The target is Protein S100 from Passeriformes.

Target sequence: MPTETERCIESLLAVFQRYAGREGSSVTLSKREFRAFMDTELAAFTKNQKDPGVVDRMMKKLDMNSDGQLDFQEFLNLIGGIAVACHDSLILKSPNP

Starting binder sequence: SPDMAEFKRKMAELLKNAENMTMDEAGEASNKVVDETKEKIKAQAEAEGISEDVVMDMIDGLYEFQMAFLRLVELMNRRKREEEARANQ

Co-folded model of the target and the binder:
Amino acid sequence: MPTETERCIESLLAVFQRYAGREGSSVTLSKREFRAFMDTELAAFTKNQKDPGVVDRMMKKLDMNSDGQLDFQEFLNLIGGIAVACHDSLILKSPNP
Amino acid sequence: SPDMAEFKRKMAELLKNAENMTMDEAGEASNKVVDETKEKIKAQAEAEGISEDVVMDMIDGLYEFQMAFLRLVELMNRRKREEEARANQ
Repeated sequence: MPTETERCIESLLAVFQRYAGREGSSVTLSKREFRAFMDTELAAFTKNQKDPGVVDRMMKKLDMNSDGQLDFQEFLNLIGGIAVACHDSLILKSPNP
Repeated sequence: SPDMAEFKRKMAELLKNAENMTMDEAGEASNKVVDETKEKIKAQAEAEGISEDVVMDMIDGLYEFQMAFLRLVELMNRRKREEEARANQ
């Protein structure tokens, strides 16, 4: 039986593969695949976003080797940034300093 | 950065009322806080000669935090809907 952590890892792999497997290389995300990920998995943000360049800038910042593709580690850097921001938000929300 | 700390404080205050917000309301309220903070960052950058690249990095940090806020609101609303559905059985 997988532990909770193993299930989290499996889910992250599954999400990445769902979008990376659509075109070209199945081990990296193209710009089109990354935008599809953002529009589907982070729809609340992209639906309300008024800045047309934000997704492209996020990808450019995540793409450490500047090859126009995101590998799994670069993808996890985004997920980790969001997870840290969620954690920080919950701390700031707490009524007990 | 005092602008970032104030931004995070305002977003945390919105989060306290998140269960009473629709996703559209959360989007609008957080966009207002983001827009206010963007204007402060741009004004300070103009006054201090901060490069556009640094300004855009700061603005993108606001969006990352906004993504987290909207995800938390969505999770809280989902839990509330599930609790209400069970109570009506």

All structures and outcomes here are model predictions, and none has been tested by experiment.

The first design, Phe65→Trp in the binder's third helix, was predicted to stabilize the complex greatly. Phenylalanine had rested on the target's Ala85 and Ser89, and tryptophan kept both while reaching Asp88 and Leu92. Its broader ring probably covered more of that target helix. This became the working design.

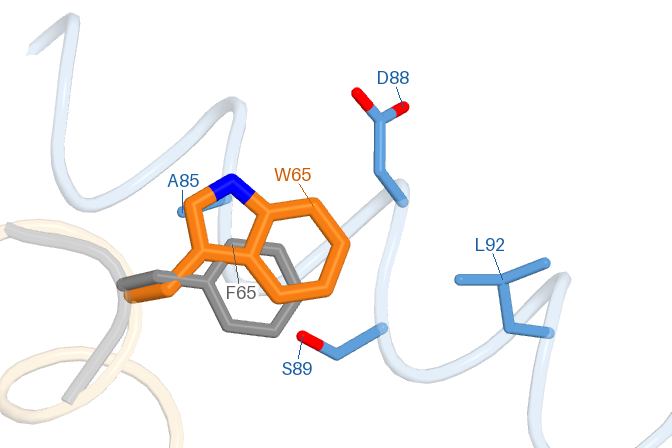
Phe65→Trp beside the target's Ala85, Asp88, Ser89 and Leu92, with the old side chain gray, the new one orange and target residues blue. Only one of the repeated predictions is pictured each time, with dashes for its possible hydrogen bonds; a bond that most other predictions lack is treated as absent in the text.

With Leu15→Gln + Trp65→Ser, predicted affinity fell sharply. Leu15, in the binder's first helix, had lain against the target's Ser89 and Lys93, near the patch under Trp65. The new binder could not be placed reliably. Both edits traded nonpolar surface for polar groups, and either could have been responsible.

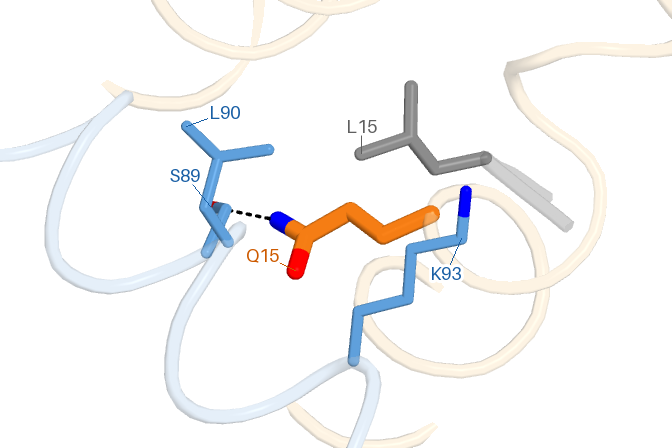
Leu15→Gln with the target's Ser89, Leu90 and Lys93.

Leu15→Phe alone came out far behind in the prediction, again without a dependable binding geometry. Since the replacement was still hydrophobic, greasiness was apparently not enough. The space beside the target's Ser89 and Lys93 may have suited leucine's shape better than a rigid ring.

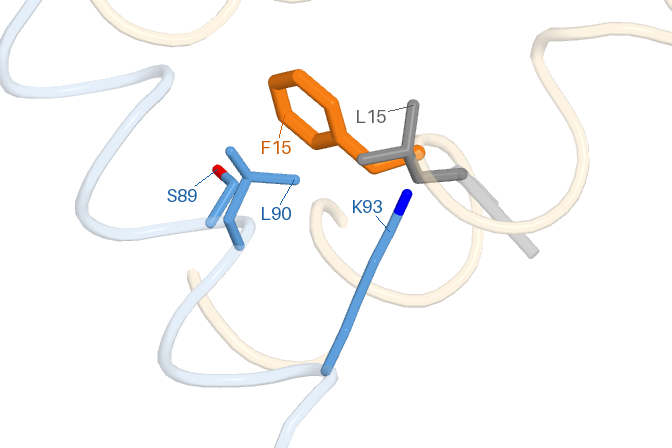
Leu15→Phe near the target's Ser89, Leu90 and Lys93.

Ala68→Ile + Leu70→Asn was predicted to destabilize the complex severely. In the third helix, Ala68 had fitted against the target's Ala85 and Cys86, while Leu70 covered its Ala44 and Phe45. No trustworthy arrangement emerged. Isoleucine may have crowded a tight spot, or asparagine may have suited the nonpolar patch poorly.

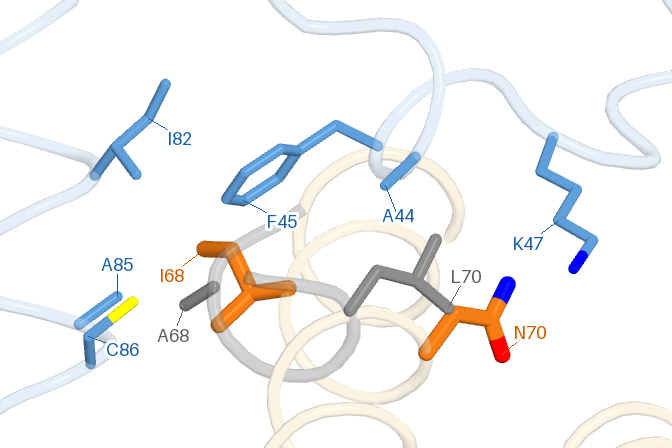
Ala68→Ile + Leu70→Asn among the target's Ala44, Phe45, Lys47, Ile82, Ala85 and Cys86.

Ala29→Leu + Trp65→Tyr left predicted affinity about level. Position 29, in the second helix, made no lasting contact with either side chain. Tyrosine stayed on the target's Ala85 and Asp88 and gave up Ser89 and Leu92, but hydrogen-bonded to Asp88, which perhaps compensated. The working design kept Ala29 and Trp65.

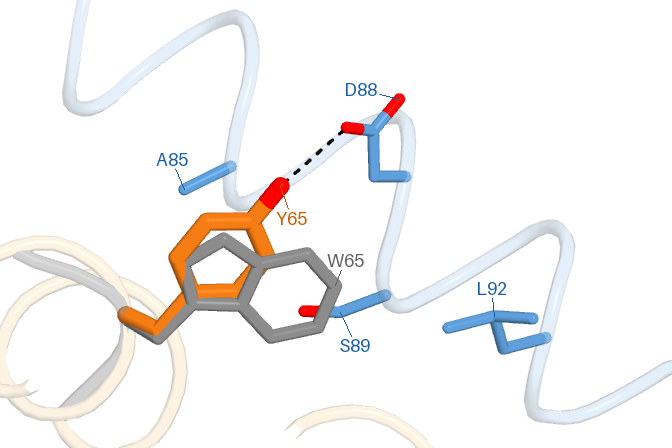
Trp65→Tyr beside the target's Ala85, Asp88, Ser89 and Leu92.

For Lys16→Met + Leu72→Phe, the prediction was a large loss of affinity. The binder's Lys16 had leaned on the target's Lys93, and Leu72, in the third helix, on its Cys86 and Leu90. The new complex was too uncertain to read, so neither the lost charge nor the added ring could be singled out.

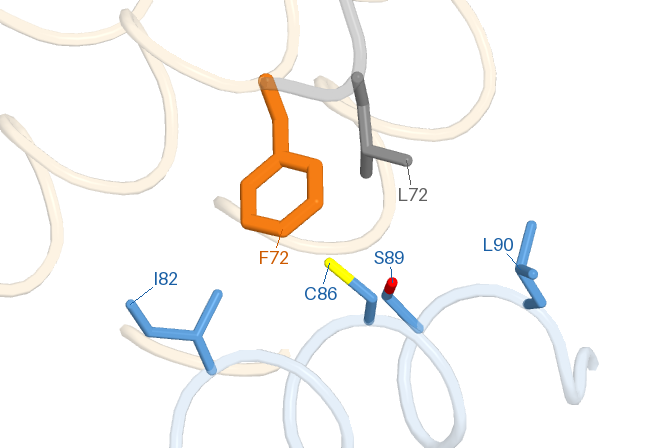
Leu72→Phe with the target's Ile82, Cys86, Ser89 and Leu90.

Met23→Tyr + Tyr63→Leu also finished far behind in the prediction, with no convincing placement. Met23, in the second helix, had only grazed the target's Ala44. Tyr63, in the third, had nestled against its Phe45, Asp51 and Val54 and hydrogen-bonded to Asp51. Losing that ring and hydroxyl was a plausible cause, although added bulk at 23 could have contributed.

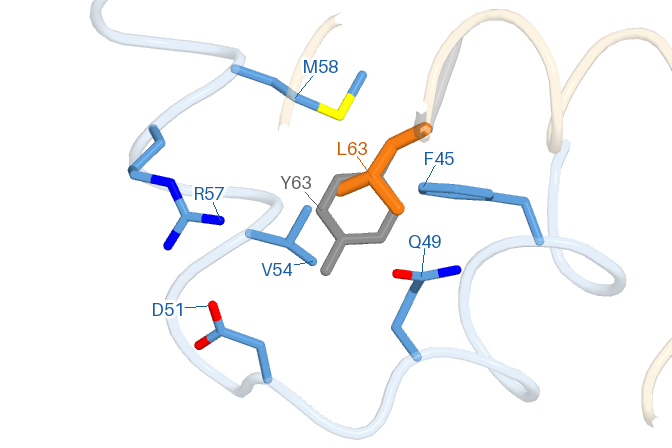
Tyr63→Leu amid the target's Phe45, Gln49, Asp51, Val54, Arg57 and Met58.

Ala12→Arg + Leu70→Ala lowered predicted affinity steeply. In the first helix, arginine exchanged alanine's contact with the target's Leu92 for a hydrogen bond to the backbone of Asp88. Ala70 still met the target's Ala44 and Phe45, but had less surface to offer. The binder's Lys16, Asp57 and Glu64 also lost contacts, suggesting a wider disturbance that new hydrogen bonding did not offset.

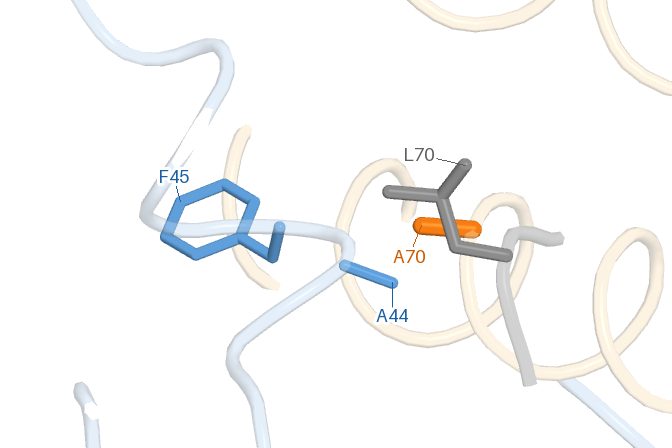
Leu70→Ala opposite the target's Ala44 and Phe45.

Lys16→Gln + Tyr63→Gln was predicted to be strongly destabilizing. Gln16 replaced packing on the target's Lys93 with a hydrogen bond to its backbone. Gln63 lost the bond to the target's Asp51 and merely brushed Phe45, Val54 and Met58. A slim, polar side chain probably filled this site poorly, though the edit at 16 was not ruled out.

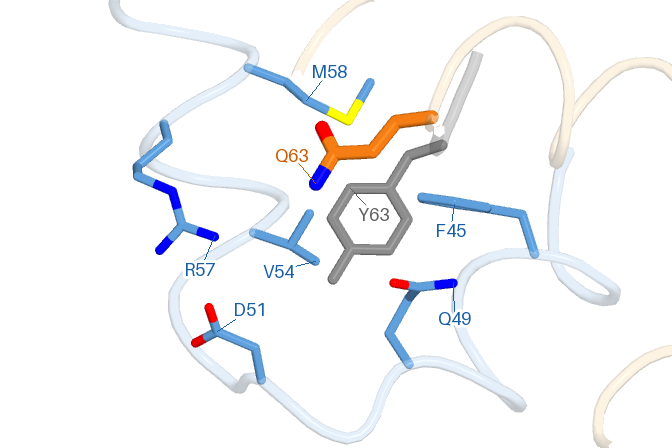
Tyr63→Gln with the target's Phe45, Gln49, Asp51, Val54, Arg57 and Met58.

With Lys38→Ile + Asp60→Tyr, predicted affinity rose. Position 38, in the second helix, lost only a faint touch on the target's Asp51. In the third helix, Asp60's salt bridge to the target's Arg57 gave way to a ring lying on Met58, Lys61 and Leu62. Covering this largely nonpolar surface may have been worth more than an exposed ion pair, though neither edit was tried alone. The gain came even as Tyr63 left the target's Asp51 and Trp65 left its Leu92, so those contacts seemed dispensable. Both edits entered the working design.

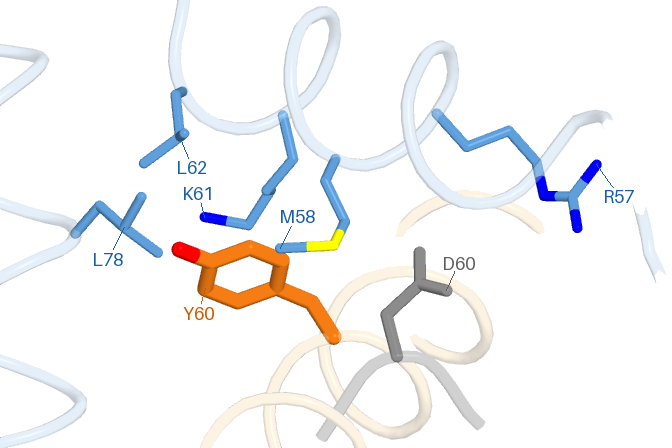
Asp60→Tyr among the target's Arg57, Met58, Lys61, Leu62 and Leu78.

Tyr60→Lys + Met67→Leu came out behind in the prediction. Lys60 still touched the target's Lys61 and Leu62, but lost Met58 and brought like charges together. Further along the third helix, Leu67 retained methionine's contacts with the target's Phe45 and Ile82 while swapping Met58 for Leu42. Reduced coverage of Met58 may have outweighed a new salt bridge from the binder's Asp53 to the target's Lys61.

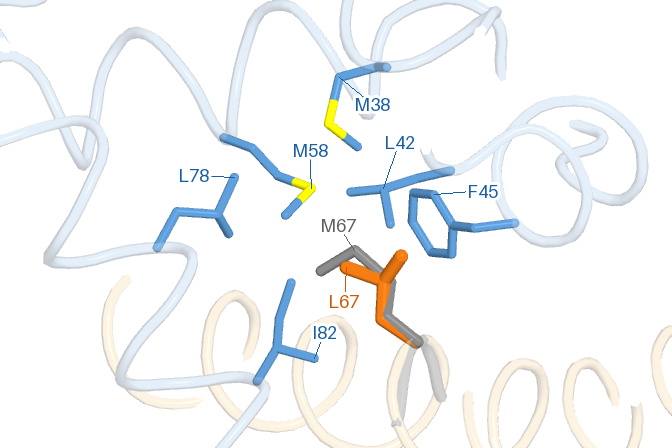
Met67→Leu surrounded by the target's Met38, Leu42, Phe45, Met58, Leu78 and Ile82.

Under Glu64→Tyr + Leu72→Tyr, predicted affinity dropped a long way. Glu64, in the third helix, had sat on the target's Gly81, and tyrosine extended to Leu78 and Ile82. Tyr72, however, abandoned the target's Cys86 and Leu90 to lie against Lys93 and hydrogen-bond to it, while Tyr60 slipped off Leu62. The new contacts seemingly did not repay the displaced hydrophobic ones.

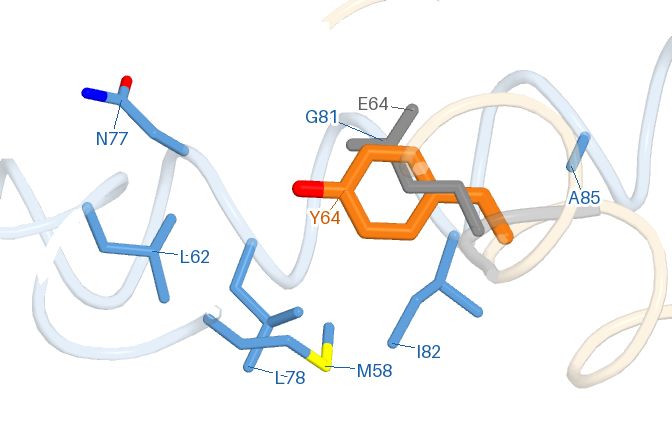
Glu64→Tyr near the target's Met58, Leu62, Asn77, Leu78, Gly81, Ile82 and Ala85.

Ala12→Trp + Leu72→Phe was predicted to destabilize the complex heavily. Trp12 kept the target's Leu92 and added Lys93, but Phe72 left Cys86 and Leu90 and scarcely reached Lys93. The binder's Leu15 also lost the target's Ser89. The bulky rings may have pried this end of the interface apart.

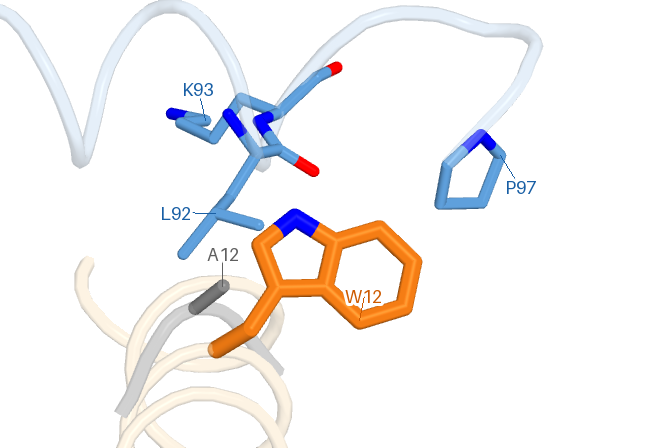
Ala12→Trp beside the target's Leu92, Lys93 and Pro97.

Lys8→Gln + Leu70→Ile made little difference to predicted affinity. Position 8, in the first helix, skimmed the target's Leu92 both before and after. Ile70 held the target's Ala44 but lost Phe45, suggesting that a hydrophobic side chain of similar size was tolerated. Neither edit was kept.

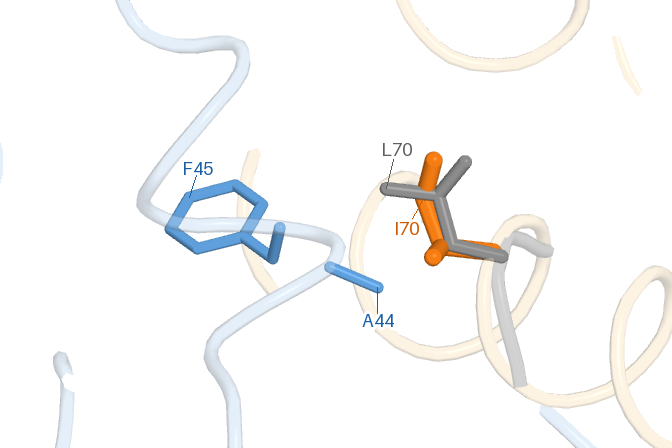
Leu70→Ile facing the target's Ala44 and Phe45.

The design with Ala12→Trp + Tyr60→Gln trailed by a wide margin in the prediction. Trp12 again spanned the target's Leu92 and Lys93, while Gln60 retained Lys61 but released Met58 and Leu62. The binder's Leu72 lost the target's Cys86 despite being unedited. Both crowding at 12 and thinner hydrophobic coverage at 60 were plausible causes.

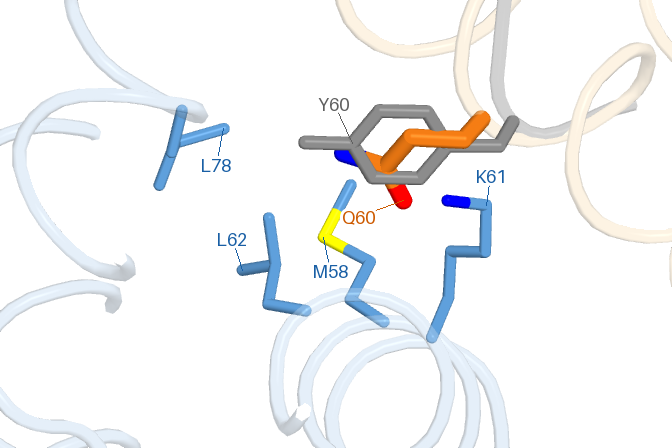
Tyr60→Gln with the target's Met58, Lys61, Leu62 and Leu78.

Met67→Lys + Met76→Arg sent predicted affinity far down and left the binder's position unresolved. Met67 had occupied a hydrophobic site formed by the target's Phe45, Met58 and Ile82, where burying a charge would probably be costly. Met76, later in the same helix, had rested on the target's Lys93, which might repel arginine.

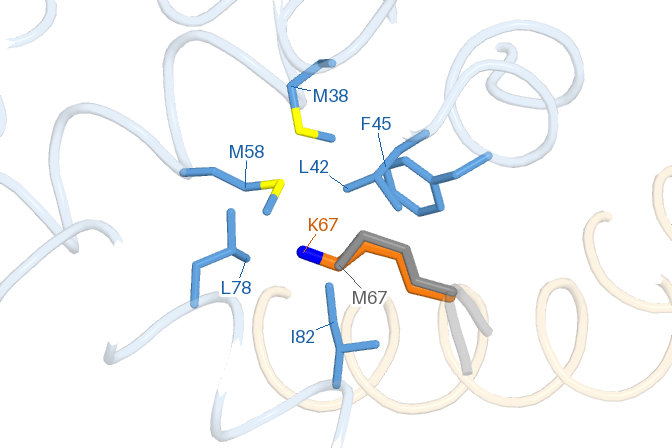
Met67→Lys among the target's Met38, Leu42, Phe45, Met58, Leu78 and Ile82.

Tyr60→Leu + Leu72→Val came out far behind in the prediction. Leu60 reached the target's Met58 but neither Lys61 nor Leu62. Val72 lost the target's Cys86 and Leu90 and made only glancing contact with Ser89 and Lys93. Both replacements were hydrophobic, but probably too short to cover the same surfaces.

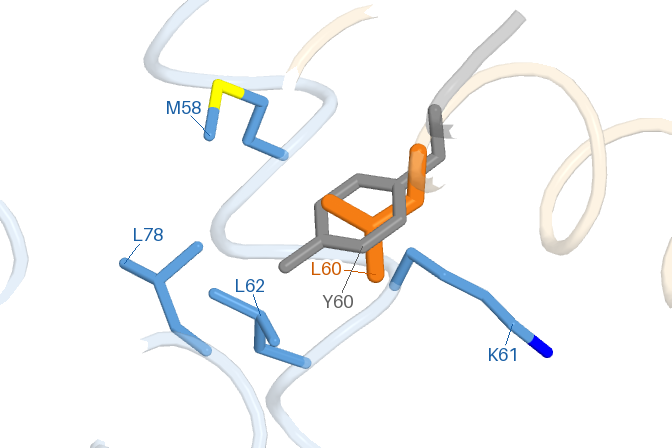
Tyr60→Leu near the target's Met58, Lys61, Leu62 and Leu78.

Met67→Ile + Arg71→Thr was predicted to stabilize the complex. Ile67 kept the target's Phe45 and Ile82 and exchanged Met58 for Leu42. One helical turn away, Arg71 had lacked a persistent partner, whereas the compact threonine settled on the target's Cys86. Leu67 had made the same contacts in a design that fell behind, but that design had also lost Tyr60, so the credit here could not be divided. Both edits joined the working design.

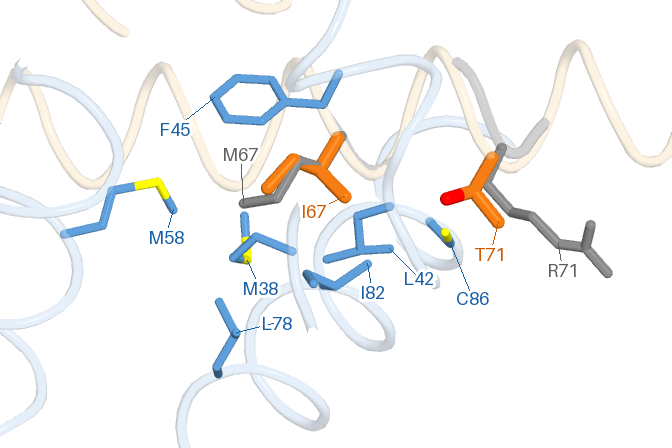
Met67→Ile + Arg71→Thr with the target's Met38, Leu42, Phe45, Met58, Leu78, Ile82 and Cys86.

With Ile67→Trp, predicted affinity fell drastically. Tryptophan kept the target's Leu42, Phe45 and Ile82 and added Met38, Met58 and Leu78, yet the binder's Tyr60 lost the target's Leu62. The extra contacts did not explain the result, but the large ring may have overfilled the pocket and shifted the helix.

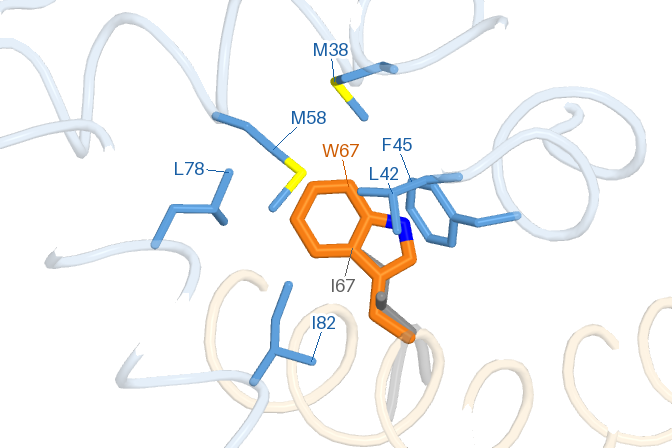
Ile67→Trp amid the target's Met38, Leu42, Phe45, Met58, Leu78 and Ile82.

The best design overall carried Lys38→Ile + Asp60→Tyr + Phe65→Trp + Met67→Ile + Arg71→Thr. It came out far ahead of the start in the prediction, with a confidently modelled interface.

Its sequence: SPDMAEFKRKMAELLKNAENMTMDEAGEASNKVVDETIEKIKAQAEAEGISEDVVMDMIYGLYEWQIAFLTLVELMNRRKREEEARANQ

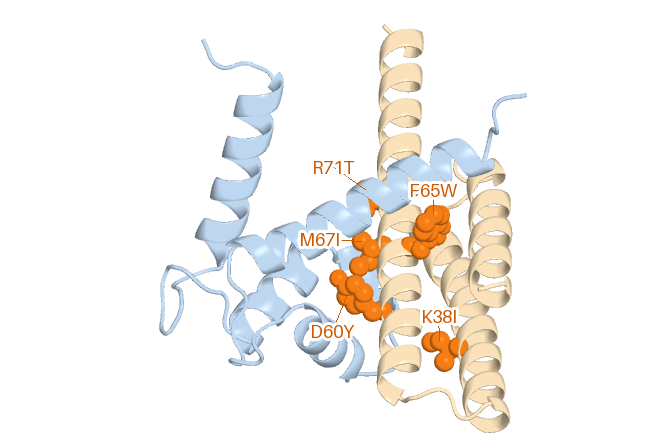
The whole final complex, with the target pale blue, the binder pale orange and side chains that differ from the start as orange spheres.

The predictions favored a binder whose third helix laid closely fitted, mostly hydrophobic side chains along the target. They favored aromatic rings at three binder positions: tyrosine at 60 over the target's Met58, Lys61 and Leu62; tyrosine at 63 against its Phe45, Val54 and Met58; and tryptophan, or possibly tyrosine, at 65 on its Ala85 and Asp88. Binder position 67 did best with a medium-sized nonpolar residue between the target's Leu42, Phe45 and Ile82, and position 70 accepted leucine or isoleucine by its Ala44. The binder's small Ala68 and Thr71 sat against the target's Cys86, with Leu72 bridging to Leu90. In the first helix, the favored design kept Ala12 by the target's Leu92 and Leu15 by its Ser89 and Lys93. Salt bridges from the binder's Asp24 and Asp57 to the target's Lys47 and Lys61 remained, but were never probed by an edit.

The clearest things to avoid, each predicted from a lone edit, were phenylalanine at binder position 15 and tryptophan at 67. Paired edits argued more tentatively against bulk at 12 or 68, charge at 67, smaller or polar residues at 70, replacing Leu72, and removing the rings at 60, 63 or 65. Throughout, the predictions seemed to reward side chains that fitted their site, and extra contacts or hydrogen bonds alone were no assurance of a gain.